# Designing a nanobody against SoxS

The target was the SoxS protein: MRRRCLPLLAALAAPRARAEEAVASFVMLERHDCPWCRRWLREVGEPAWNGSDLGRRAPLRRVDVAQDLPEDLRHLTAWRFTPTFVLFANGREVGRIIGYQADYFFWQQAEALLARLPPDSNRRDAR

The starting nanobody, numbered sequentially rather than by an antibody scheme: DVQLQASGGGSVQAGGSLRLSCVASQNLSSRWLLGWYRQVPGSQRERVALIFRSITAYAGSVEGRFTISRDNAKNSIYLQMNNLKPEDSAVYYCRADNGREYWGQGTQVTVSS

Computed backbone of the complex, before any changes:
Amino acid sequence: MRRRCLPLLAALAAPRARAEEAVASFVMLERHDCPWCRRWLREVGEPAWNGSDLGRRAPLRRVDVAQDLPEDLRHLTAWRFTPTFVLFANGREVGRIIGYQADYFFWQQAEALLARLPPDSNRRDAR
Amino acid sequence: DVQLQASGGGSVQAGGSLRLSCVASQNLSSRWLLGWYRQVPGSQRERVALIFRSITAYAGSVEGRFTISRDNAKNSIYLQMNNLKPEDSAVYYCRADNGREYWGQGTQVTVSS
Repeated sequence: MRRRCLPLLAALAAPRARAEEAVASFVMLERHDCPWCRRWLREVGEPAWNGSDLGRRAPLRRVDVAQDLPEDLRHLTAWRFTPTFVLFANGREVGRIIGYQADYFFWQQAEALLARLPPDSNRRDAR
Repeated sequence: DVQLQASGGGSVQAGGSLRLSCVASQNLSSRWLLGWYRQVPGSQRERVALIFRSITAYAGSVEGRFTISRDNAKNSIYLQMNNLKPEDSAVYYCRADNGREYWGQGTQVTVSS
């Protein structure tokens, strides 16, 4: 009489996806003829960003706005200056850093911007 | 105002090591961006290394050979320089920045072939 099919829904749901990619990304909107973009690349640079705790959470992605935007960024609007840095998390824009003045202000702004992300998700995302 | 005193420079043969030190006149909390820069006569000062909170960064030409560190209890910033090359010869300056930039007076590093 206790004949019940035990429905197990849960089992399915564990998308044990490798959290190999950060759920956030740091998009640099740039142009090759932009002096301030070249200055950022010289004074901060991709290695420093990607090697930092901030960059490990939100890896750098460079996008030349003089070209067609990548398909996943075609919704991106309202940028007036290069460089402009856009933080995305889970496909949504969290905020921006517009322009570049000096490395001190950039790092301070970047830290404040990434602080808007949920508490460190490396427990699930790993790296 | 912050005063920075850099030391530890000197002459060394290629392949050698040196450790630079920079002592600040006041506490340099994690809110300060700290760095080492170098300059040869006739060139602009270039960043060698920086440290800001947990962030470190290096010039490509020194990555893997130089290590920046700090000791907050001693108000000090260090640059460990290994496998030195003649092109590393320069005056090295420490920097501290909290929104206003402060520089040490420099220490000469000379690497002979």

Every structure and every effect on binding described here was computed, and none was measured.

## T56H

For T56H, the predicted change in binding was negligible. Thr56, in the binder's CDR2, only grazed the target's Ala48, and histidine made similarly marginal contact with Gly51 and Ser52. Neither side chain seemed to contribute much, and the starting design remained the template, the best design so far.

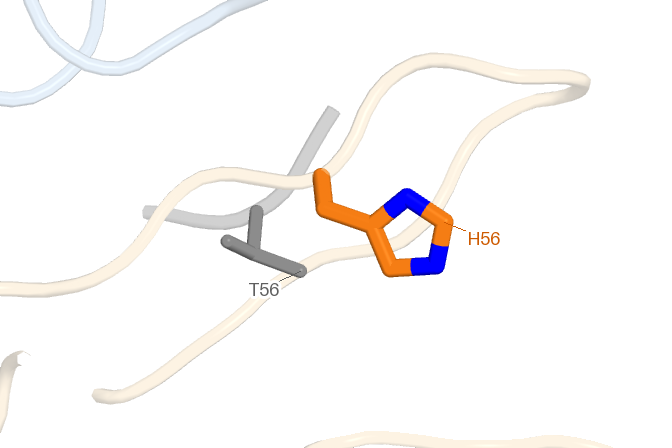
T56H, with no target residue near enough to draw; in these close-ups the old side chain is gray, the new one orange and the target blue. Dashes in these pictures mark polar contacts in a single prediction; a bond that most other predictions lack is treated as absent in the text.

## L33H + R53K + N98Y

L33H + R53K + N98Y, compared with the template, was predicted to reduce affinity sharply. Leu33 in CDR1 had rested against the target's Tyr104, Arg53 in CDR2 had both packed against Glu111 and formed a salt bridge with it, and Asn98 in CDR3 had just brushed Tyr104. The mutant could not be placed reliably on the target. A polar histidine may have been a poor substitute for leucine against an aromatic ring, but the three effects could not be separated.

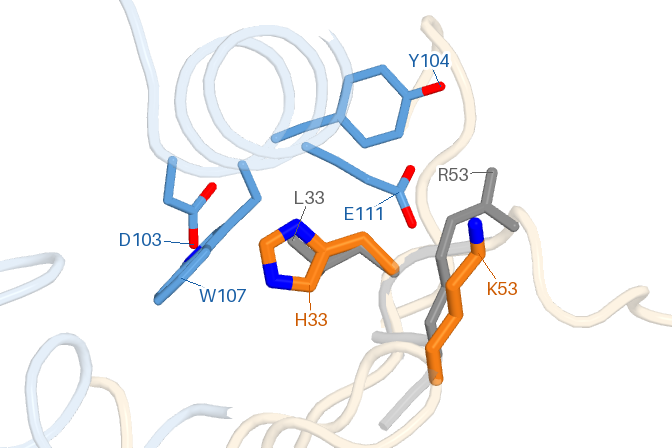
L33H and R53K laid onto the earlier pose, with target Asp103, Tyr104, Trp107 and Glu111.

## L50M + R95T + D97W

L50M + R95T + D97W was expected to weaken the complex severely. In the template, CDR2's Leu50 lay at the fringe of the target's Trp107, while in CDR3 Arg95 formed a salt bridge with Asp103 and Asp97 leaned on Tyr104. No dependable pose emerged. Threonine cannot supply that salt bridge, and tryptophan needs far more room than aspartate, so either could have contributed.

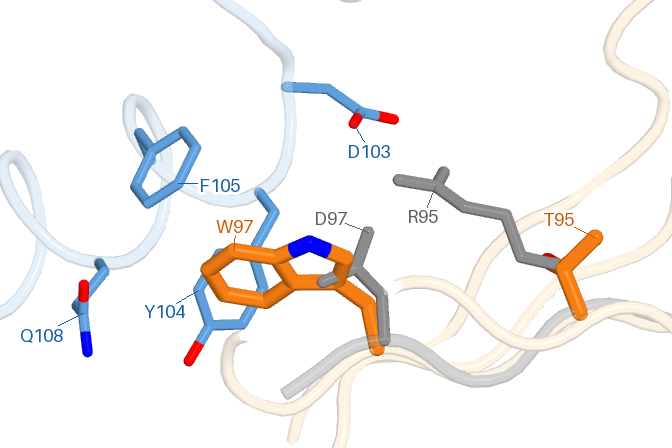
D97W and R95T laid onto the earlier pose, with target Asp103, Tyr104, Phe105 and Gln108.

## R31E + I55T + G99R

Here R31E + I55T + G99R lowered predicted binding. In CDR1, Glu31 stayed as peripheral to the target's Tyr104 as Arg31 had been, and also grazed Gln108. In CDR3, Arg99 packed against Tyr104, which glycine had hardly reached. Thr55 in CDR2 kept isoleucine's contacts with the target's Leu54 and Trp107. No lost contact explained the decline, although a smaller, more polar side chain may have suited that greasy pair less well.

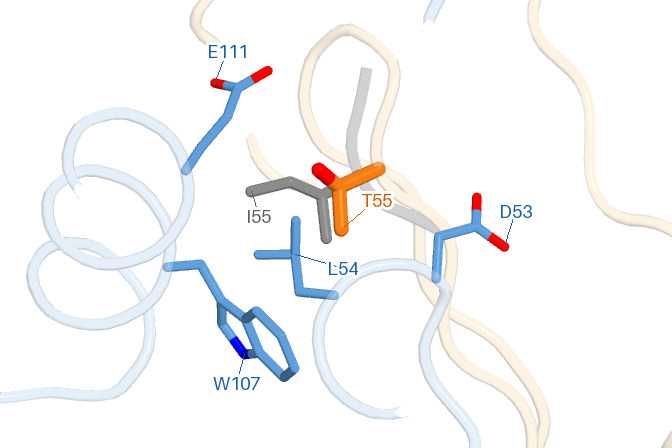
I55T with the old binder laid onto the new pose, beside target Asp53, Leu54, Trp107 and Glu111.

## L33V

For L33V, the computed change in binding was a large decrease. Leucine had packed on the target's Tyr104, and with valine the binder had no convincing pose. Valine is still hydrophobic but is shorter, so this template apparently depended on leucine's reach. It was not changed.

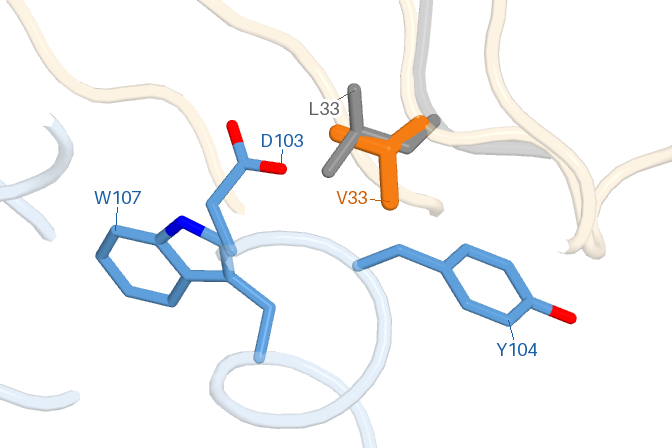
L33V with target Asp103, Tyr104 and Trp107.

## R53K + I55F + N98T

R53K + I55F + N98T was predicted to have lower affinity than the template. Lys53 preserved the salt bridge to the target's Glu111 but lost arginine's packing against it. Phe55 kept Leu54 and Trp107 and spread to the target's Asp53 and Glu111, while Thr98, like asparagine, scarcely met Tyr104. Elsewhere the binder's Arg31 gained a backbone hydrogen bond to Gln108, and its Ala57 came off the target's Ala48. The aromatic ring's broader footprint was evidently not enough to carry this combination.

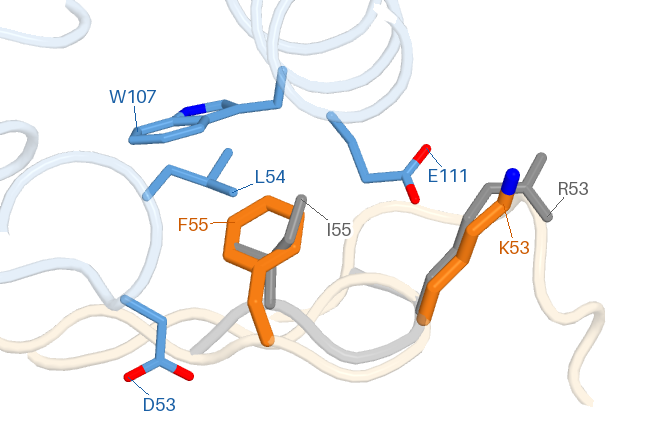
I55F and R53K with the old binder laid onto the new pose, beside target Asp53, Leu54, Trp107 and Glu111.

## F52L + A57L + G99I

F52L + A57L + G99I was expected to strengthen the complex. In CDR2, Leu52 kept phenylalanine's packing on the target's Trp107 and Gln108 and added Glu111, while Leu57 reached beyond Ala48 to the target's Ser52 and Trp107. Ile99 turned glycine's glancing approach into packing and a backbone hydrogen bond with Tyr104.

The binder's Arg31 backbone and its Asn98 also gained hydrogen bonds to Gln108, and Thr56 gained a backbone hydrogen bond to the target's Asp53, although Ile55 left Trp107. Such scattered changes suggested that the binder had settled a little differently. All three replacements entered the template.

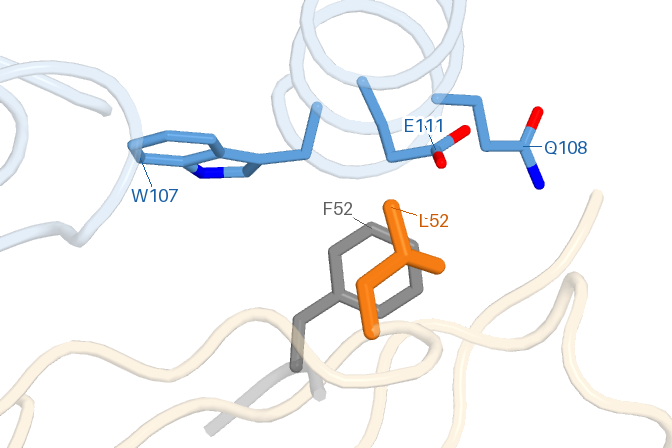
F52L with target Trp107, Gln108 and Glu111.

## L33V + I55M + L57S

Here L33V + I55M + L57S raised predicted binding. Leu33 had by now been touching the target's Asp103, Tyr104 and Trp107, and valine kept only Tyr104. Met55 held on to the target's Leu54 and exchanged Glu111 for Trp107, a good partner for a flexible, sulfur-containing chain. Ser57 gave up leucine's packing on Ala48 and Trp107 but stayed against the target's Ser52 and hydrogen-bonded to the Ala48 backbone.

The binder's Leu50 now packed on Trp107, and Tyr58 made a main-chain hydrogen bond with the target's Gly51, while framework Arg47 lost its bond to the target's Val44 backbone. L33V had been very costly alone in the starting design, so its effect seemed to depend on its surroundings. This mutant became the template.

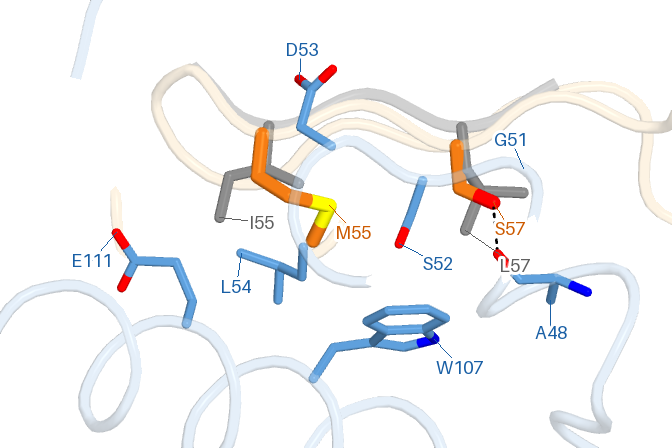
I55M and L57S with target Ala48, Gly51, Ser52, Asp53, Leu54, Trp107 and Glu111.

## L52I + R95K + N98L

For L52I + R95K + N98L, the modelled change in binding was a steep decrease, with no trustworthy pose. Leu52 had lain across the target's Trp107, Gln108 and Glu111, Arg95 had paired with Asp103, and Asn98 had hydrogen-bonded to Gln108. Isoleucine branches closer to the backbone, lysine keeps the charge without arginine's bonding geometry, and a leucine side chain cannot hydrogen-bond. Any of these could have mattered.

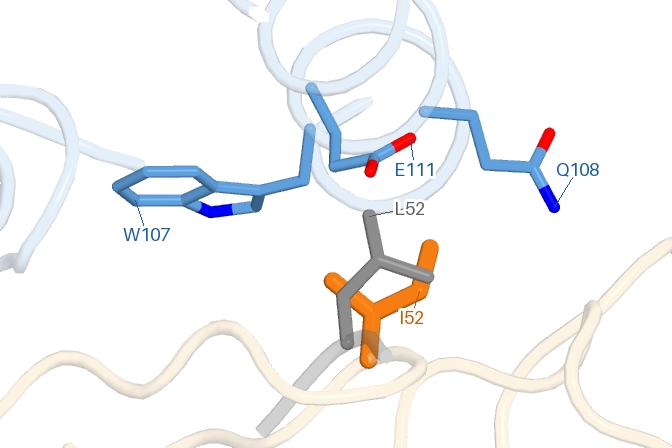
L52I with target Trp107, Gln108 and Glu111.

## R53P + S57T + D97G

Against the template, R53P + S57T + D97G was predicted to reduce affinity greatly, and its placement was uncertain. Proline removed the charge that paired with the target's Glu111 and constrained the CDR2 backbone. Threonine added a methyl group where Ser57 met the target's Ala48 and Ser52. Glycine removed Asp97's awkward charge near Asp103, but also the side chain that packed on Tyr104.

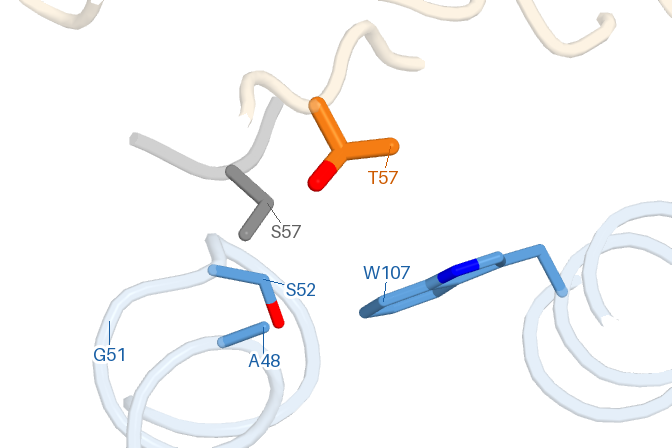
S57T with target Ala48, Gly51, Ser52 and Trp107.

## L52F

L52F was expected to weaken the complex drastically. Restoring the original phenylalanine in place of the leucine on the target's Trp107, Gln108 and Glu111 left no reliable pose. The ring had been accommodated in the starting design, so the remodelled interface had probably come to depend on leucine's smaller shape.

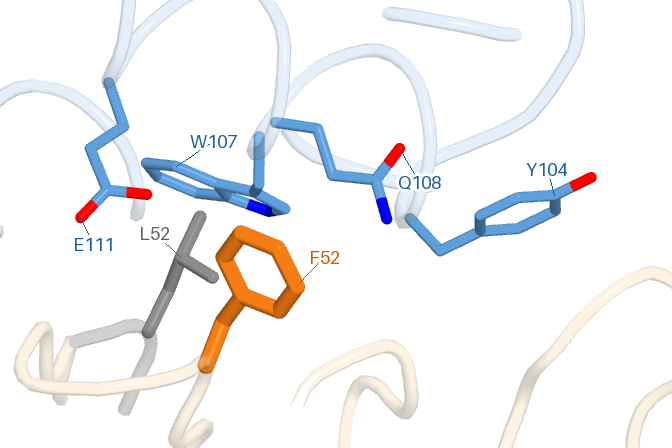
L52F with target Tyr104, Trp107, Gln108 and Glu111.

## S57R + R95N + I99M

Here S57R + R95N + I99M lowered predicted binding by a wide margin and left the pose unresolved. A long arginine replaced the serine bonded to the target's Ala48 backbone, and neutral Asn95 could not form the salt bridge with Asp103. Methionine replaced the isoleucine that packed on and hydrogen-bonded to Tyr104. The loss could not be assigned to any one of them.

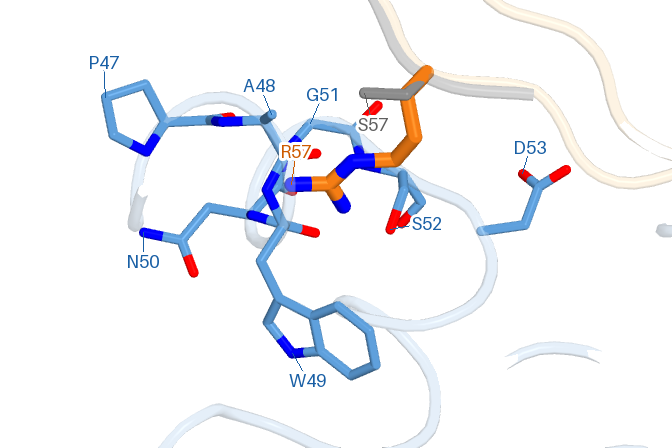
S57R laid onto the earlier pose, with the target stretch from Pro47 to Asp53.

## L52K + Y58S + D97K

For L52K + Y58S + D97K, the computed change in binding was a large drop, with no credible pose. Lys52 brought a charge to where leucine had covered the target's Trp107, Gln108 and Glu111. Tyr58 had bonded to Gly51 through its main chain, which serine could in principle also do. Lys97 reversed the charge next to Asp103, an attractive change on paper that did not rescue the combination.

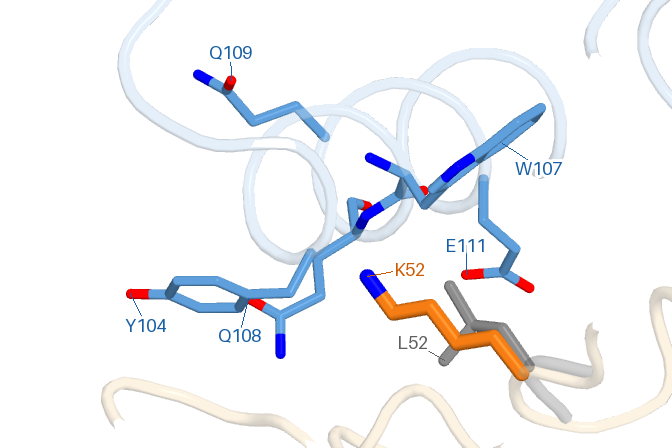
L52K laid onto the earlier pose, with target Tyr104, Trp107, Gln108, Gln109 and Glu111.

## S54Q + M55Y + N98Y

S54Q + M55Y + N98Y was predicted to bind with far less affinity than the template and could not be positioned with confidence. The binder's Ser54 had only skimmed the target's Asp53, whereas Met55 had packed on the target's Leu54 and Trp107 and Asn98 had bonded to Gln108. All three replacements added bulk, and the rigid tyrosines may have been hard to accommodate.

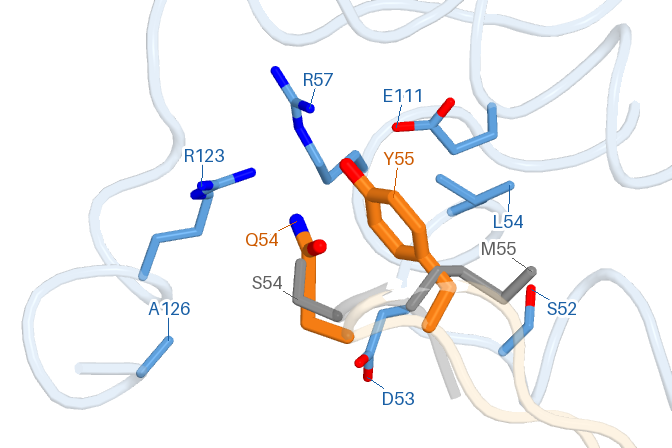
M55Y and S54Q with target Ser52, Asp53, Leu54, Arg57, Glu111, Arg123 and Ala126.

## D97V

D97V was expected to strengthen the complex. Asp97 had packed on the target's Tyr104 while holding its negative charge close to that of Asp103. Valine kept the packing and removed the like-charge pairing, which probably explained the gain, along with a more hydrophobic surface against the ring. The binder's Ile99 stopped packing on Tyr104 but kept its backbone hydrogen bond. Val97 was carried into the template.

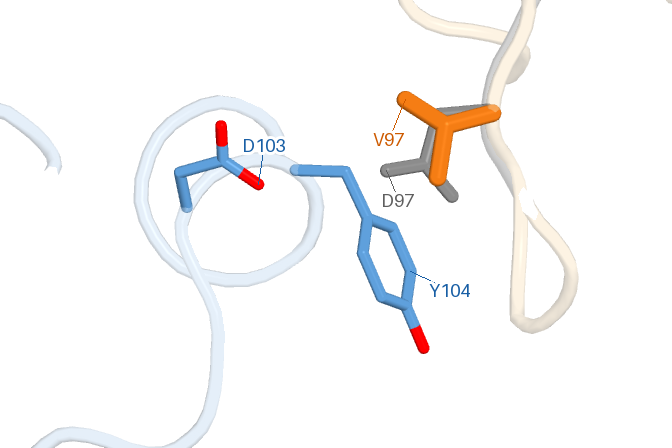
D97V with target Asp103 and Tyr104.

## S57R

Here S57R lowered predicted binding steeply, leaving no dependable pose. Serine had sat against the target's Ser52 with a hydrogen bond to the Ala48 backbone. Alanine and leucine had both been accommodated here in earlier templates, so the likely trouble was arginine's length or charge, beyond the loss of the hydroxyl.

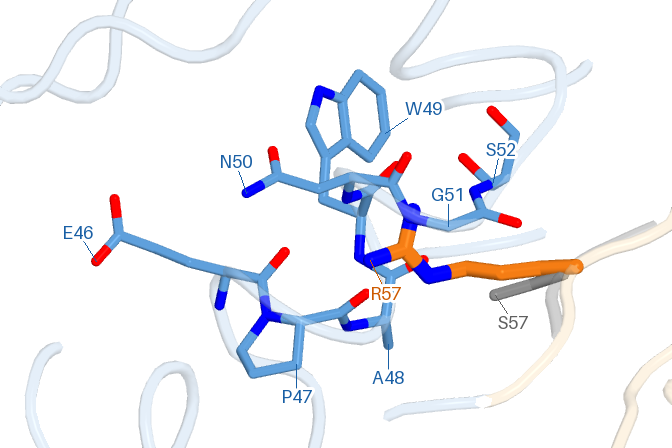
S57R laid onto the earlier pose, with the target stretch from Glu46 to Ser52.

## L52F + V97K + R100S

For L52F + V97K + R100S, the predicted change in binding was a large decrease. Phe52 kept the target's Trp107 and Gln108 but traded Glu111 for Tyr104. Lys97 left Tyr104 to pack against Asp103 and form a salt bridge with it. Neither arginine nor serine at CDR3 position 100 touched the target consistently.

The binder's Arg31 gained packing on Tyr104, Val33 on Asp103, and Ser54 a hydrogen bond to Glu111. Against that, the backbone hydrogen bonds from Arg31 to Gln108 and from Thr56 to the target's Asp53 were lost, as was Leu50's packing on Trp107. The new salt bridge apparently could not make up for the disturbed fit.

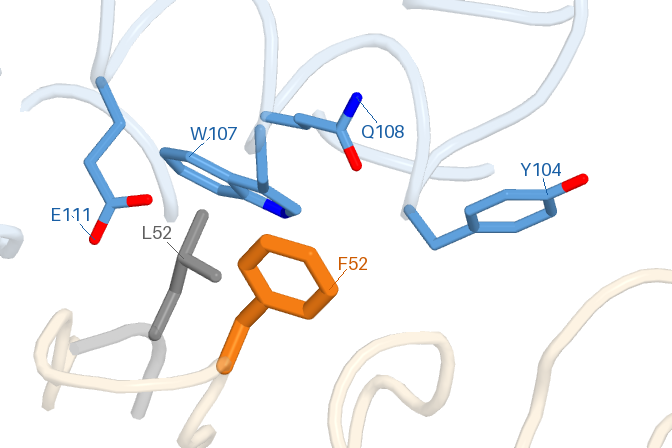
L52F with target Tyr104, Trp107, Gln108 and Glu111.

## V97K

V97K, compared with the template, was predicted to reduce affinity. Lysine packed on the target's Tyr104 as valine had, but this time formed no salt bridge with Asp103, and the binder's Ile99 lost its backbone hydrogen bond to Tyr104. A compact, neutral side chain seemed to suit this spot better than either charge, and Val97 stayed.

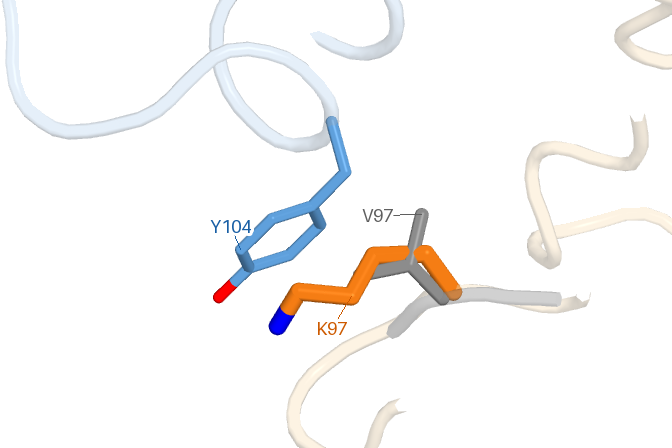
V97K with target Tyr104.

## What SoxS wants from a binder

The best design was the template produced by D97V, which differed from the start by L33V + F52L + I55M + A57S + D97V + G99I. It had a confidently modelled interface and was predicted to bind far better than the starting nanobody.

Its sequence was: DVQLQASGGGSVQAGGSLRLSCVASQNLSSRWVLGWYRQVPGSQRERVALILRSMTSYAGSVEGRFTISRDNAKNSIYLQMNNLKPEDSAVYYCRAVNIREYWGQGTQVTVSS

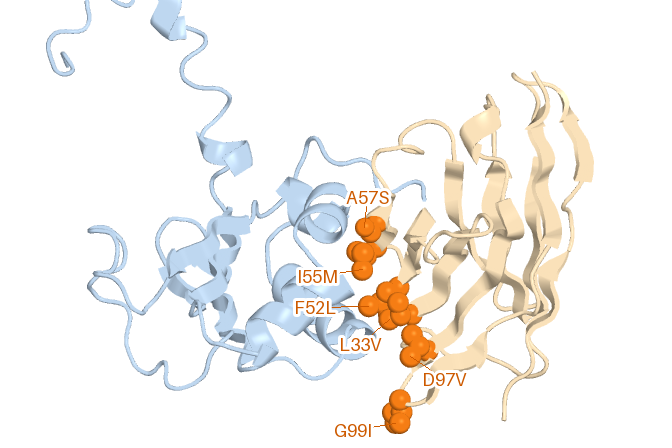
The final complex, with the target pale blue, the binder pale orange and the side chains that differ from the start as orange spheres.

The predictions favored aliphatic side chains over the target's helical aromatics, with the binder's Val33 and Val97 on Tyr104, and Leu50, Leu52 and Met55 on Trp107. Single replacements gave the firmest evidence, favoring leucine over phenylalanine at 52 in the later interface and valine over aspartate or lysine at 97. Val33 succeeded only as part of a combination.

Around that core, the favored designs kept Arg53 and Arg95 paired with the target's Glu111 and Asp103, although neither arginine was tested alone. Asn98 and the Arg31 backbone bonded to Gln108, and the Ile99 backbone to Tyr104. The binder's Thr56, Ser57 and Tyr58 bonded along the target's Asp53, Ala48 and Gly51, largely through main-chain atoms, with a small polar side chain fitting well at 57.

The predictions argued against arginine at 57, a charge at 97 and a return to phenylalanine at 52. Less directly, they also disfavored aromatic rings at 55, tyrosine or leucine at 98, and replacing either salt-bridging arginine.